Side-chain swaps in a minibinder against a minor tail protein

The target was a minor tail protein, possibly a single domain of it: MTDNTRDVPFKKRDPLYQGIHHNIPWCIYQAPLNGVLNGYARIPHGHTIDVDQLEVHGGITYGGGESSGWIGFDTAHAGDLWDIDELRDRVGVHISEHGYWWHAQELSMRSGASWERTWTVDALKAEVFRLCDQIAAATDAKAGA

The starting binder had this sequence: MPSAAEQRIFRWARILNRIAFEIEENGGKKSPEVMEEIAALLNEIDEEPNPEYRRAMLELLRKVLAA

A model of the two together, with the target as the first chain:
Amino acid sequence: MTDNTRDVPFKKRDPLYQGIHHNIPWCIYQAPLNGVLNGYARIPHGHTIDVDQLEVHGGITYGGGESSGWIGFDTAHAGDLWDIDELRDRVGVHISEHGYWWHAQELSMRSGASWERTWTVDALKAEVFRLCDQIAAATDAKAGA
Amino acid sequence: MPSAAEQRIFRWARILNRIAFEIEENGGKKSPEVMEEIAALLNEIDEEPNPEYRRAMLELLRKVLAA
């Protein structure tokens, strides 16, 4: 059931996971083209944050500059790898032909370098929570000034 | 280390994924802003020297445009 008053970045699609961490709403969506998962968190009402000050995987890619509202990051950078079978079978999401092609590109590039990431839902949640903690700290610091 | 070409296709795909989210949220409509982004992205992809990457990204862009 779609609810237009829901506190989510996309009203036409349901998140796979959602919650609140240190009073910051967050969610995880499947990306529509390559089928891997993205993380999002919401800046508290009445605040803005310079997203360049946030440290999250690959930088903020949803939102930019001085942002308010929902911001987010993706796991589709070079060196990011998801287990397609886990996504399809455990998470229960559809993987398109483009998603399989994308997975093949990530596999072909793997070299064992320290900057490469292997993603799980738990790893993504941890990164989302780290983003939430930074948002909470940034809005608390402004409030305490 | 990803090559410059590899970095370009990852960047283009991330932009296209964001655009796909926006189109879906907008009921399938492509706003003037989205169409400007698609046109700019097309210009970048058209100049990609790697022909396999150029073809794959053009095909993906066409799917987004046709949605």
């Amino acid at each position: 059931m779609t609810d237009n008053t829901r506190d989510v970045p996309f009203k036409k699609r349901d998140p796979l996971y959602q919650g609140i961490h240190h009073n910051i709403p967050w969610c995880i969506y499947q990306a529509p083209l390559n089928g891997v998962l993205n993380g999002y968190a919401r800046i508290p009402h009445g605040h803005t944050i310079d997203v360049d000050q946030l440290e999250v995987h690959g930088g903020i890619t949803y939102g930019g500059g001085e942002s308010s509202g929902w911001i987010g990051f993706d796991t589709a950078h070079a060196g990011d790898l998801w287990d397609i079978d886990e996504l399809r079978d455990r998470v229960g999401v559809h993987i398109s032909e483009h998603g399989y092609w994308w997975h093949a590109q990530e596999l072909s590039m793997r070299s064992g370098a320290s900057w490469e990431r292997t993603w799980t839902v738990d790893a993504l949640k941890a990164e989302v929570f780290r983003l939430c903690d930074q948002i909470a700290a940034a809005t608390d610091a402004k409030a305490g000034a | 280390m990803p090559s410059a070409a590899e970095q370009r296709i990852f960047r283009w795909a991330r932009i296209l994924n964001r655009i796909a989210f926006e189109i879906e949220e907008n009921g399938g409509k492509k706003s003037p802003e989205v169409m400007e982004e698609i046109a700019a992205l097309l210009n970048e992809i058209d100049e990609e020297p790697n022909p396999e990457y150029r073809r794959a990204m053009l095909e993906l862009l066409r799917k987004v445009l046709a949605a």

All structures and outcomes were computed predictions, not experimental measurements.

Introduced into the starting binder, swaps of glutamate 6 to glutamine and glutamate 24 to aspartate produced no net change in predicted binding. Gln6 still lay against target Met109, and the shorter Asp24 kept the salt bridge to target Arg13, suggesting that either acid could serve there. The starting binder remained the template, the best design so far.

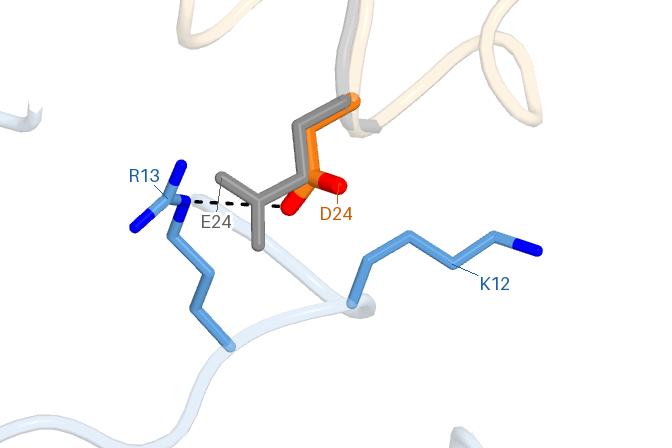
Glutamate 24 to aspartate near target Lys12 and Arg13, with the old side chain gray, the new one orange and target residues blue. Each close-up shows one of several predicted models, with close polar atoms joined by dashes; the text counts only contacts that most of the models share.

With arginine 18 to glutamine, glutamate 25 to glutamine, glutamate 52 to serine and lysine 63 to methionine, the binder was predicted to bind less avidly. No reliable pose emerged. Binder Glu25 had rested on target Phe10 and Lys11 and hydrogen-bonded to the backbone of Lys11 and Lys12. The other replaced residues only grazed the target, making Glu25 the likeliest source of the loss.

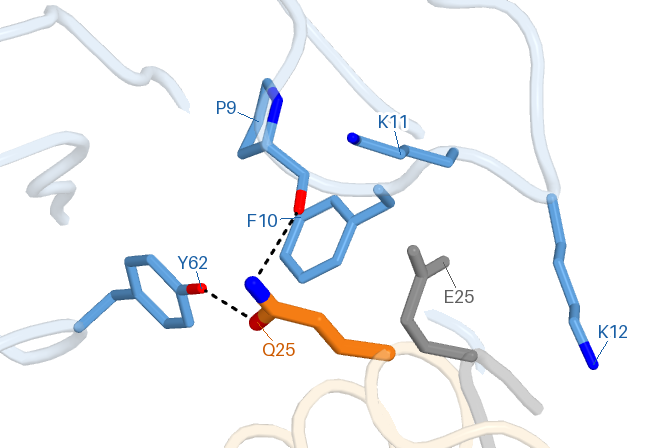
Glutamate 25 to glutamine beside target Phe10, Lys11 and Lys12.

With isoleucine 9 to serine and lysine 63 to glutamate in place, the modelled binder engaged the target better than the template did. Ser9 kept the contact with target Trp102, while position 63 went from brushing target Glu97 to brushing Leu33. These contacts did not explain the gain, especially as binder Glu6 now sat near the like-charged target Glu106. Both swaps entered the template.

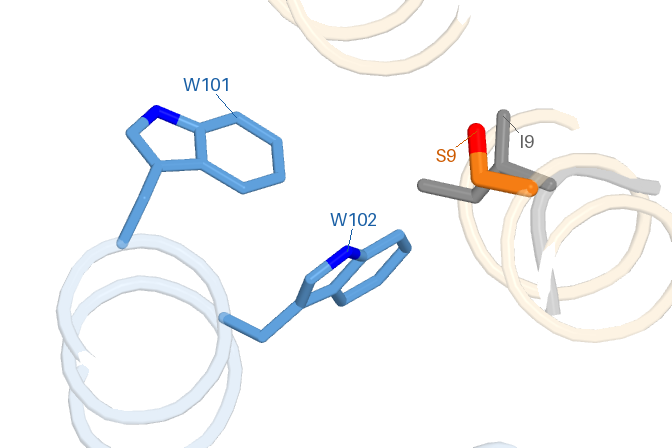
Isoleucine 9 to serine beside target Trp101 and Trp102.

Asparagine 17 to tyrosine, phenylalanine 21 to leucine, leucine 60 to alanine and glutamate 63 to leucine together gave a large predicted loss in affinity. The variant could not be placed with confidence. In the template, Asn17 hydrogen-bonded to target Asn34 and the Leu33 backbone, Phe21 covered target Phe10, Tyr29, Ala31 and Pro32, and Leu60 lay against target Leu33 and His98. Crowding at position 17 or lost hydrophobic surface at 21 and 60 could each have contributed.

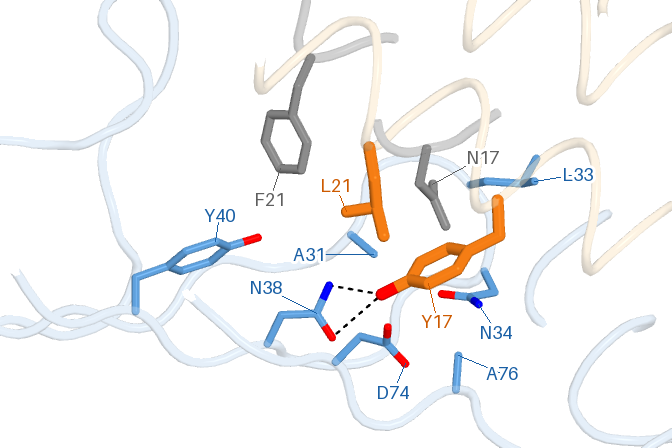
Asparagine 17 to tyrosine and phenylalanine 21 to leucine near target Ala31, Leu33, Asn34 and Tyr40.

When arginine 14 to tyrosine was combined with glutamate 25 to arginine, predicted recognition deteriorated sharply. The binder had no dependable pose. Its Arg14 had lain along target Asp74, Ala76 and His77, hydrogen-bonding to His77 and the Ala76 backbone, which a rigid, neutral ring would probably struggle to reproduce. Arg25 also brought positive charge to a site beside target Lys11 and Lys12, so neither swap could be singled out.

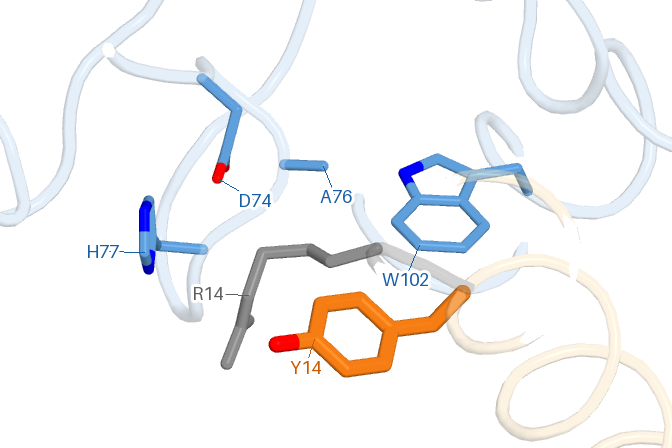
Arginine 14 to tyrosine near target Asp74, Ala76 and His77.

Introduced into the template, glutamate 25 to valine and alanine 56 to threonine produced a loss in predicted binding. The pose was again uncertain. Valine's side chain could not make the hydrogen bonds of Glu25 to the target backbone, and threonine added bulk where Ala56 had met target Trp101.

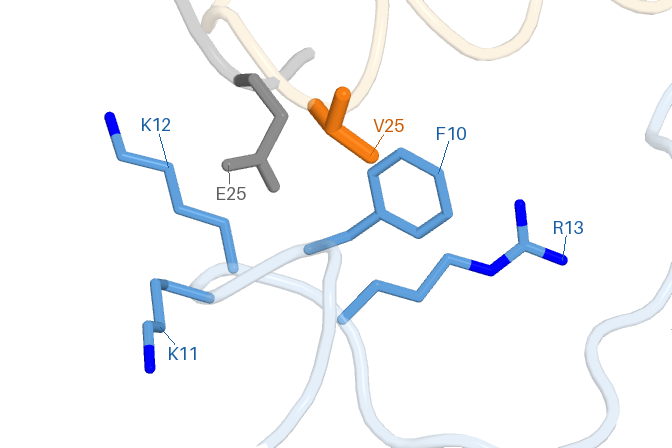
Glutamate 25 to valine beside target Phe10, Lys11, Lys12 and Arg13.

With asparagine 17 to valine and phenylalanine 21 to leucine, the binder was expected to bind far less avidly. No trustworthy complex was obtained. Valine lacked the amide with which Asn17 bonded to target Leu33 and Asn34, and leucine offered less flat surface to target Phe10 and Pro32. Changes at these two binder positions were thus enough for a large loss, with 60 and 63 untouched.

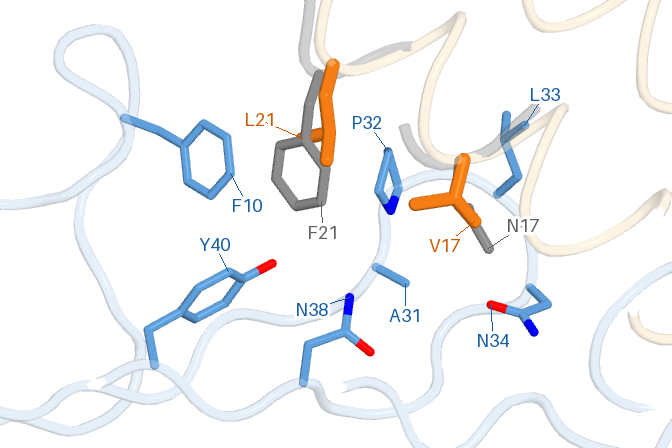
Phenylalanine 21 to leucine and asparagine 17 to valine, laid onto the earlier design's pose, near target Phe10, Pro32, Leu33 and Asn34.

With phenylalanine 21 to glutamate and glutamate 24 to glutamine in place, predicted engagement of the target was much worse than the template's. The binding mode was unresolved. One swap put a charge where the ring had covered a largely nonpolar patch of the target, and the other removed the charge that paired with target Arg13. Either could account for the loss.

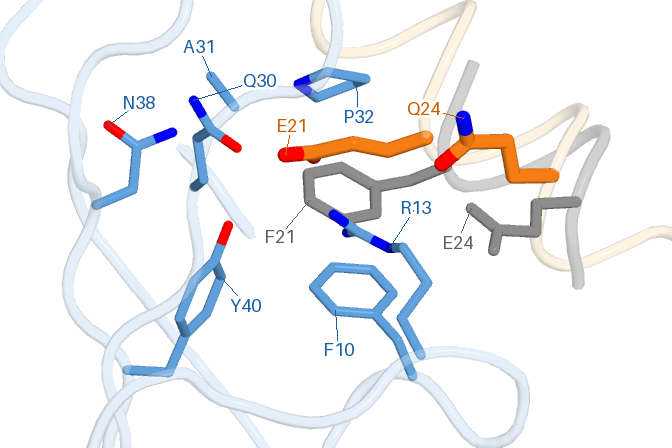
Phenylalanine 21 to glutamate and glutamate 24 to glutamine near target Phe10, Arg13, Ala31 and Pro32.

Leucine 16 to isoleucine, phenylalanine 21 to leucine, glutamate 25 to lysine and tyrosine 53 to tryptophan together brought a steep fall in computed affinity. No convincing pose was found. Binder Leu16 had only skimmed target Leu33, while Tyr53 had rested on target Trp101 and Met109. Suspicion fell mainly on the lost ring at 21 and the reversed charge at 25, both positions having been altered in earlier weaker variants.

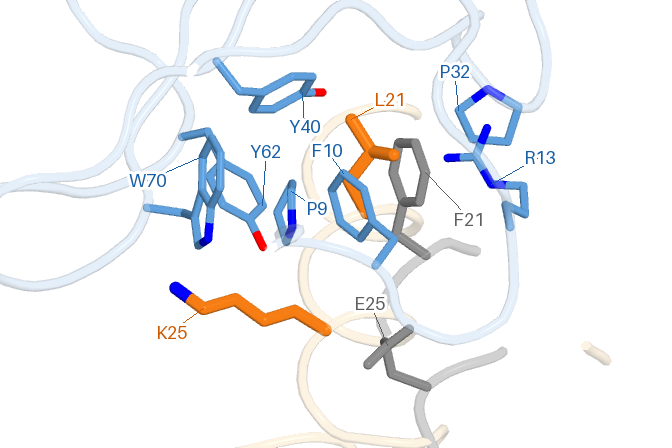
Phenylalanine 21 to leucine and glutamate 25 to lysine near target Phe10, Arg13, Pro32 and Tyr40.

After swaps of asparagine 17 to histidine and glutamate 25 to glutamine, modelled recognition declined steeply. The binder's placement was unreliable. Both new side chains could still form hydrogen bonds, so polarity alone seemed insufficient. Histidine may have been too bulky beside target Leu33 and Asn34, and neutral glutamine may have been a poorer partner for the backbone of target Lys11 and Lys12.

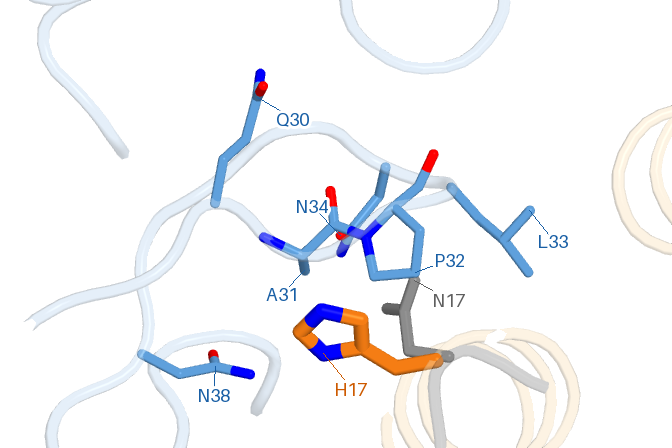
Asparagine 17 to histidine, laid onto the earlier design's pose, near target Pro32, Leu33 and Asn34.

Introduced alone, glutamate 25 to proline produced a large loss in predicted binding. No pose was credible. The swap removed the carboxylate facing target Lys11 and Lys12, although proline might also have distorted the binder's first helix.

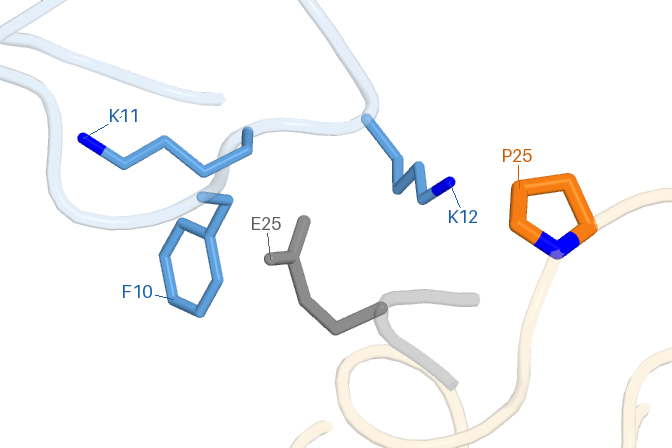
Glutamate 25 to proline, laid onto the earlier design's pose, beside target Phe10, Lys11 and Lys12.

With only glutamate 25 to valine, the binder was predicted to bind much less avidly. It too lacked a reliable pose. Every replacement tried here had removed the negative charge, which suggested that the target's lysine-bearing loop favored a carboxylate. The contacts did not explain why the loss had been milder when Thr56 accompanied this swap.

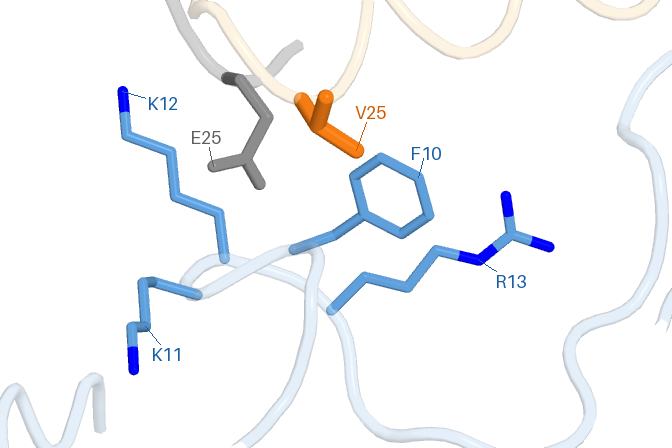
Glutamate 25 to valine near target Phe10, Lys11, Lys12 and Arg13.

With proline 2 to valine, glutamate 6 to serine, asparagine 17 to tryptophan and phenylalanine 21 to isoleucine in place, the target was engaged far worse in the prediction. The complex could not be modelled confidently. Binder Pro2 had touched target Ala78 and Trp115, and Glu6 had touched target Ala78 and Met109. The more likely causes were a bulky ring at the compact polar position 17 and the loss of the ring at 21.

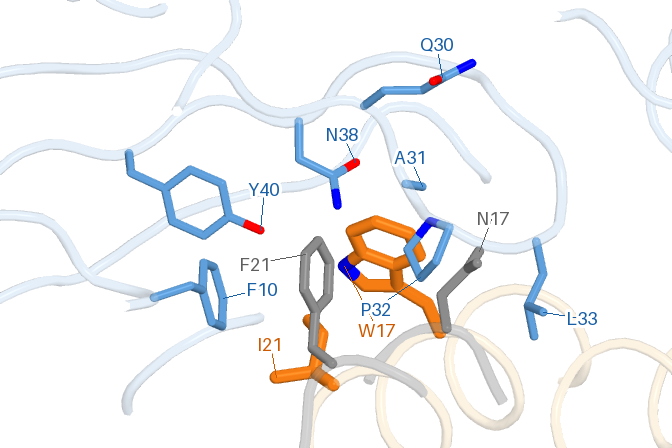
Asparagine 17 to tryptophan and phenylalanine 21 to isoleucine, laid onto the earlier design's pose, near target Phe10, Pro32 and Leu33.

Phenylalanine 10 to tyrosine in the binder gave a predicted gain in affinity. The ring kept its contacts with target Ala76, His77, Ala78 and Trp102 and now also met Asp80 and Glu106. Tyr10 hydrogen-bonded to target Arg110 and the Asp80 backbone, so the added hydroxyl probably found polar partners without sacrificing packing. Nearby, binder Ser9 gained hydrogen bonds to target Trp102 and Glu106. Tyr10 joined the template.

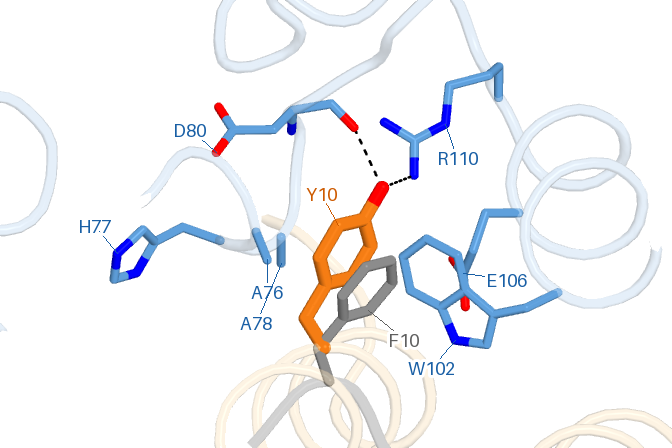
Phenylalanine 10 to tyrosine among target His77, Asp80, Trp102, Glu106 and Arg110.

When methionine 1 to glycine and glutamate 52 to proline were made together, computed recognition improved. Position 1 only brushed target Trp115 before and after, and Pro52 added a light touch on target Trp101 to the existing one on Gln105. Binder Ala56 regained contact with Trp101, while Tyr10 lost its bond to target Arg110. Proline may have steadied the start of the binder's third helix, but the contacts offered no clear explanation. Both swaps were retained.

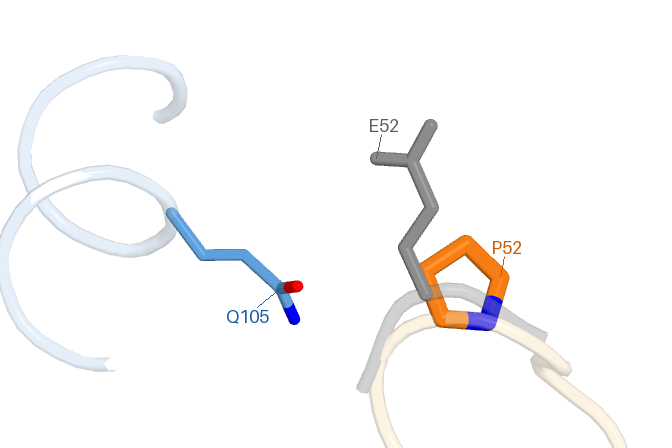
Glutamate 52 to proline near target Gln105.

Introduced into this template, glutamate 6 to glutamine, asparagine 17 to aspartate, isoleucine 38 to leucine and glutamate 59 to glycine produced a gain in predicted binding. Gln6 replaced a like-charge approach to target Glu106 with a hydrogen bond, and binder Tyr53 also bonded to that residue, while Ser9 ceased to. Asp17, close to asparagine in size, preserved the hydrogen bonds to target Leu33 and Asn34 and added packing against both. Leu38 made no stable target contact, and Gly59 gave up a hydrogen bond to target His98. All four were carried forward, though none could be credited alone, and Gln6 had appeared earlier in a variant with no net gain.

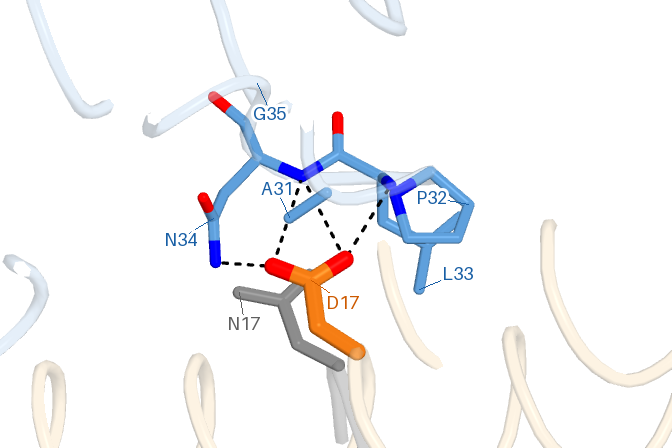
Asparagine 17 to aspartate beside target Ala31, Pro32, Leu33 and Asn34.

With tyrosine 10 to tryptophan, the binder was expected to bind less avidly. Trp10 kept most of the packing and hydrogen-bonded to target Glu106, but lost both the contact and the backbone bond with target Asp80. Binder Ser9 also lost its bond to target Trp102. Since tyrosine outperformed both phenylalanine and tryptophan, its advantage probably lay in a hydroxyl able to reach Asp80. Tyr10 was kept.

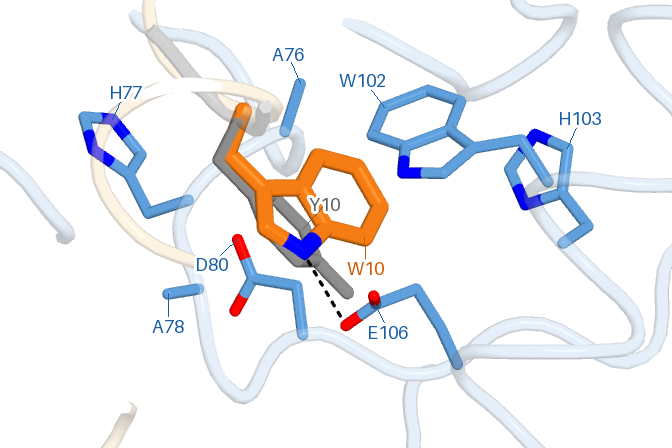
Tyrosine 10 to tryptophan among target His77, Asp80, Trp102 and Glu106.

With proline 52 to isoleucine and arginine 55 to glutamate in place, the modelled binder engaged the target about as well as the template did. Position 52 still grazed target Gln105, and position 55 lost only a faint contact with target His98, consistent with both being peripheral. Binder Ser9 again lost its bond to target Trp102, here at no evident cost. Neither swap was adopted.

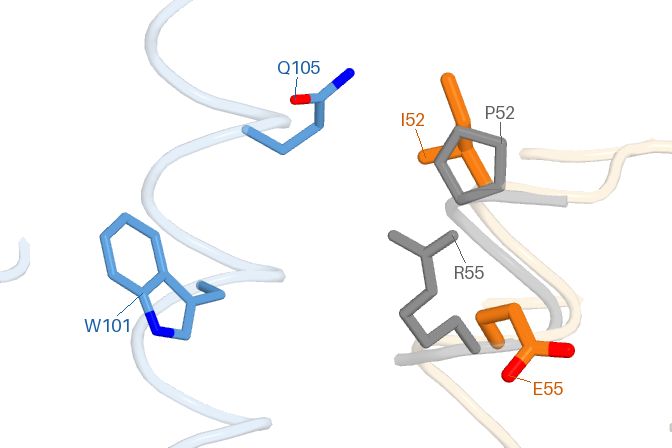
Proline 52 to isoleucine and arginine 55 to glutamate near target Trp101 and Gln105.

The best design overall had a confidently modelled interface and was predicted to bind far better than the starting binder. It carried Gly1, Gln6, Ser9, Tyr10, Asp17, Leu38, Pro52, Gly59 and Glu63, giving this sequence: GPSAAQQRSYRWARILDRIAFEIEENGGKKSPEVMEELAALLNEIDEEPNPPYRRAMLGLLREVLAA

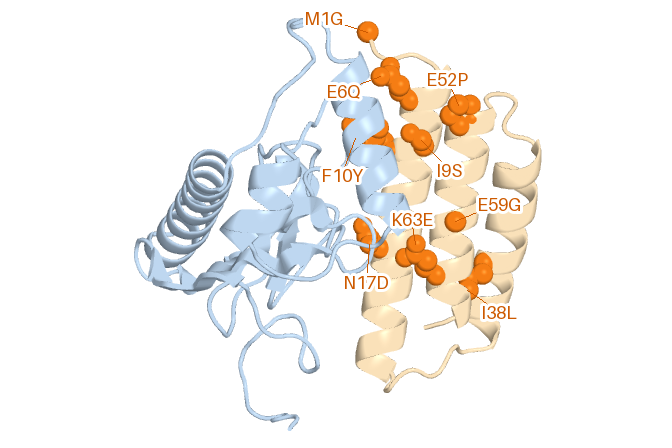
The final complex, with the target pale blue, the binder pale orange and side chains that differ from the start as orange spheres.

The predictions favored an interface carried mainly by the binder's first helix. The clearest preferences, each supported by single swaps, were tyrosine at 10, packed on target His77 and Trp102 and bonded to the Asp80 backbone, and glutamate at 25, facing the backbone of target Lys11 and Lys12. Combined swaps pointed less firmly to arginine at 14 beside target Asp74 and His77, aspartate or asparagine at 17 for target Leu33 and Asn34, phenylalanine at 21 over target Phe10 and Pro32, and an acid at 24 for target Arg13. In the best design, neutral Gln6 and Tyr53 bonded to target Glu106, while hydrophobic Leu60 and Val64 covered target Leu33. The predictions argued against removing the charge at 25, placing tryptophan at 10, putting bulky or nonpolar side chains at 17, and giving up the aromatic ring at 21.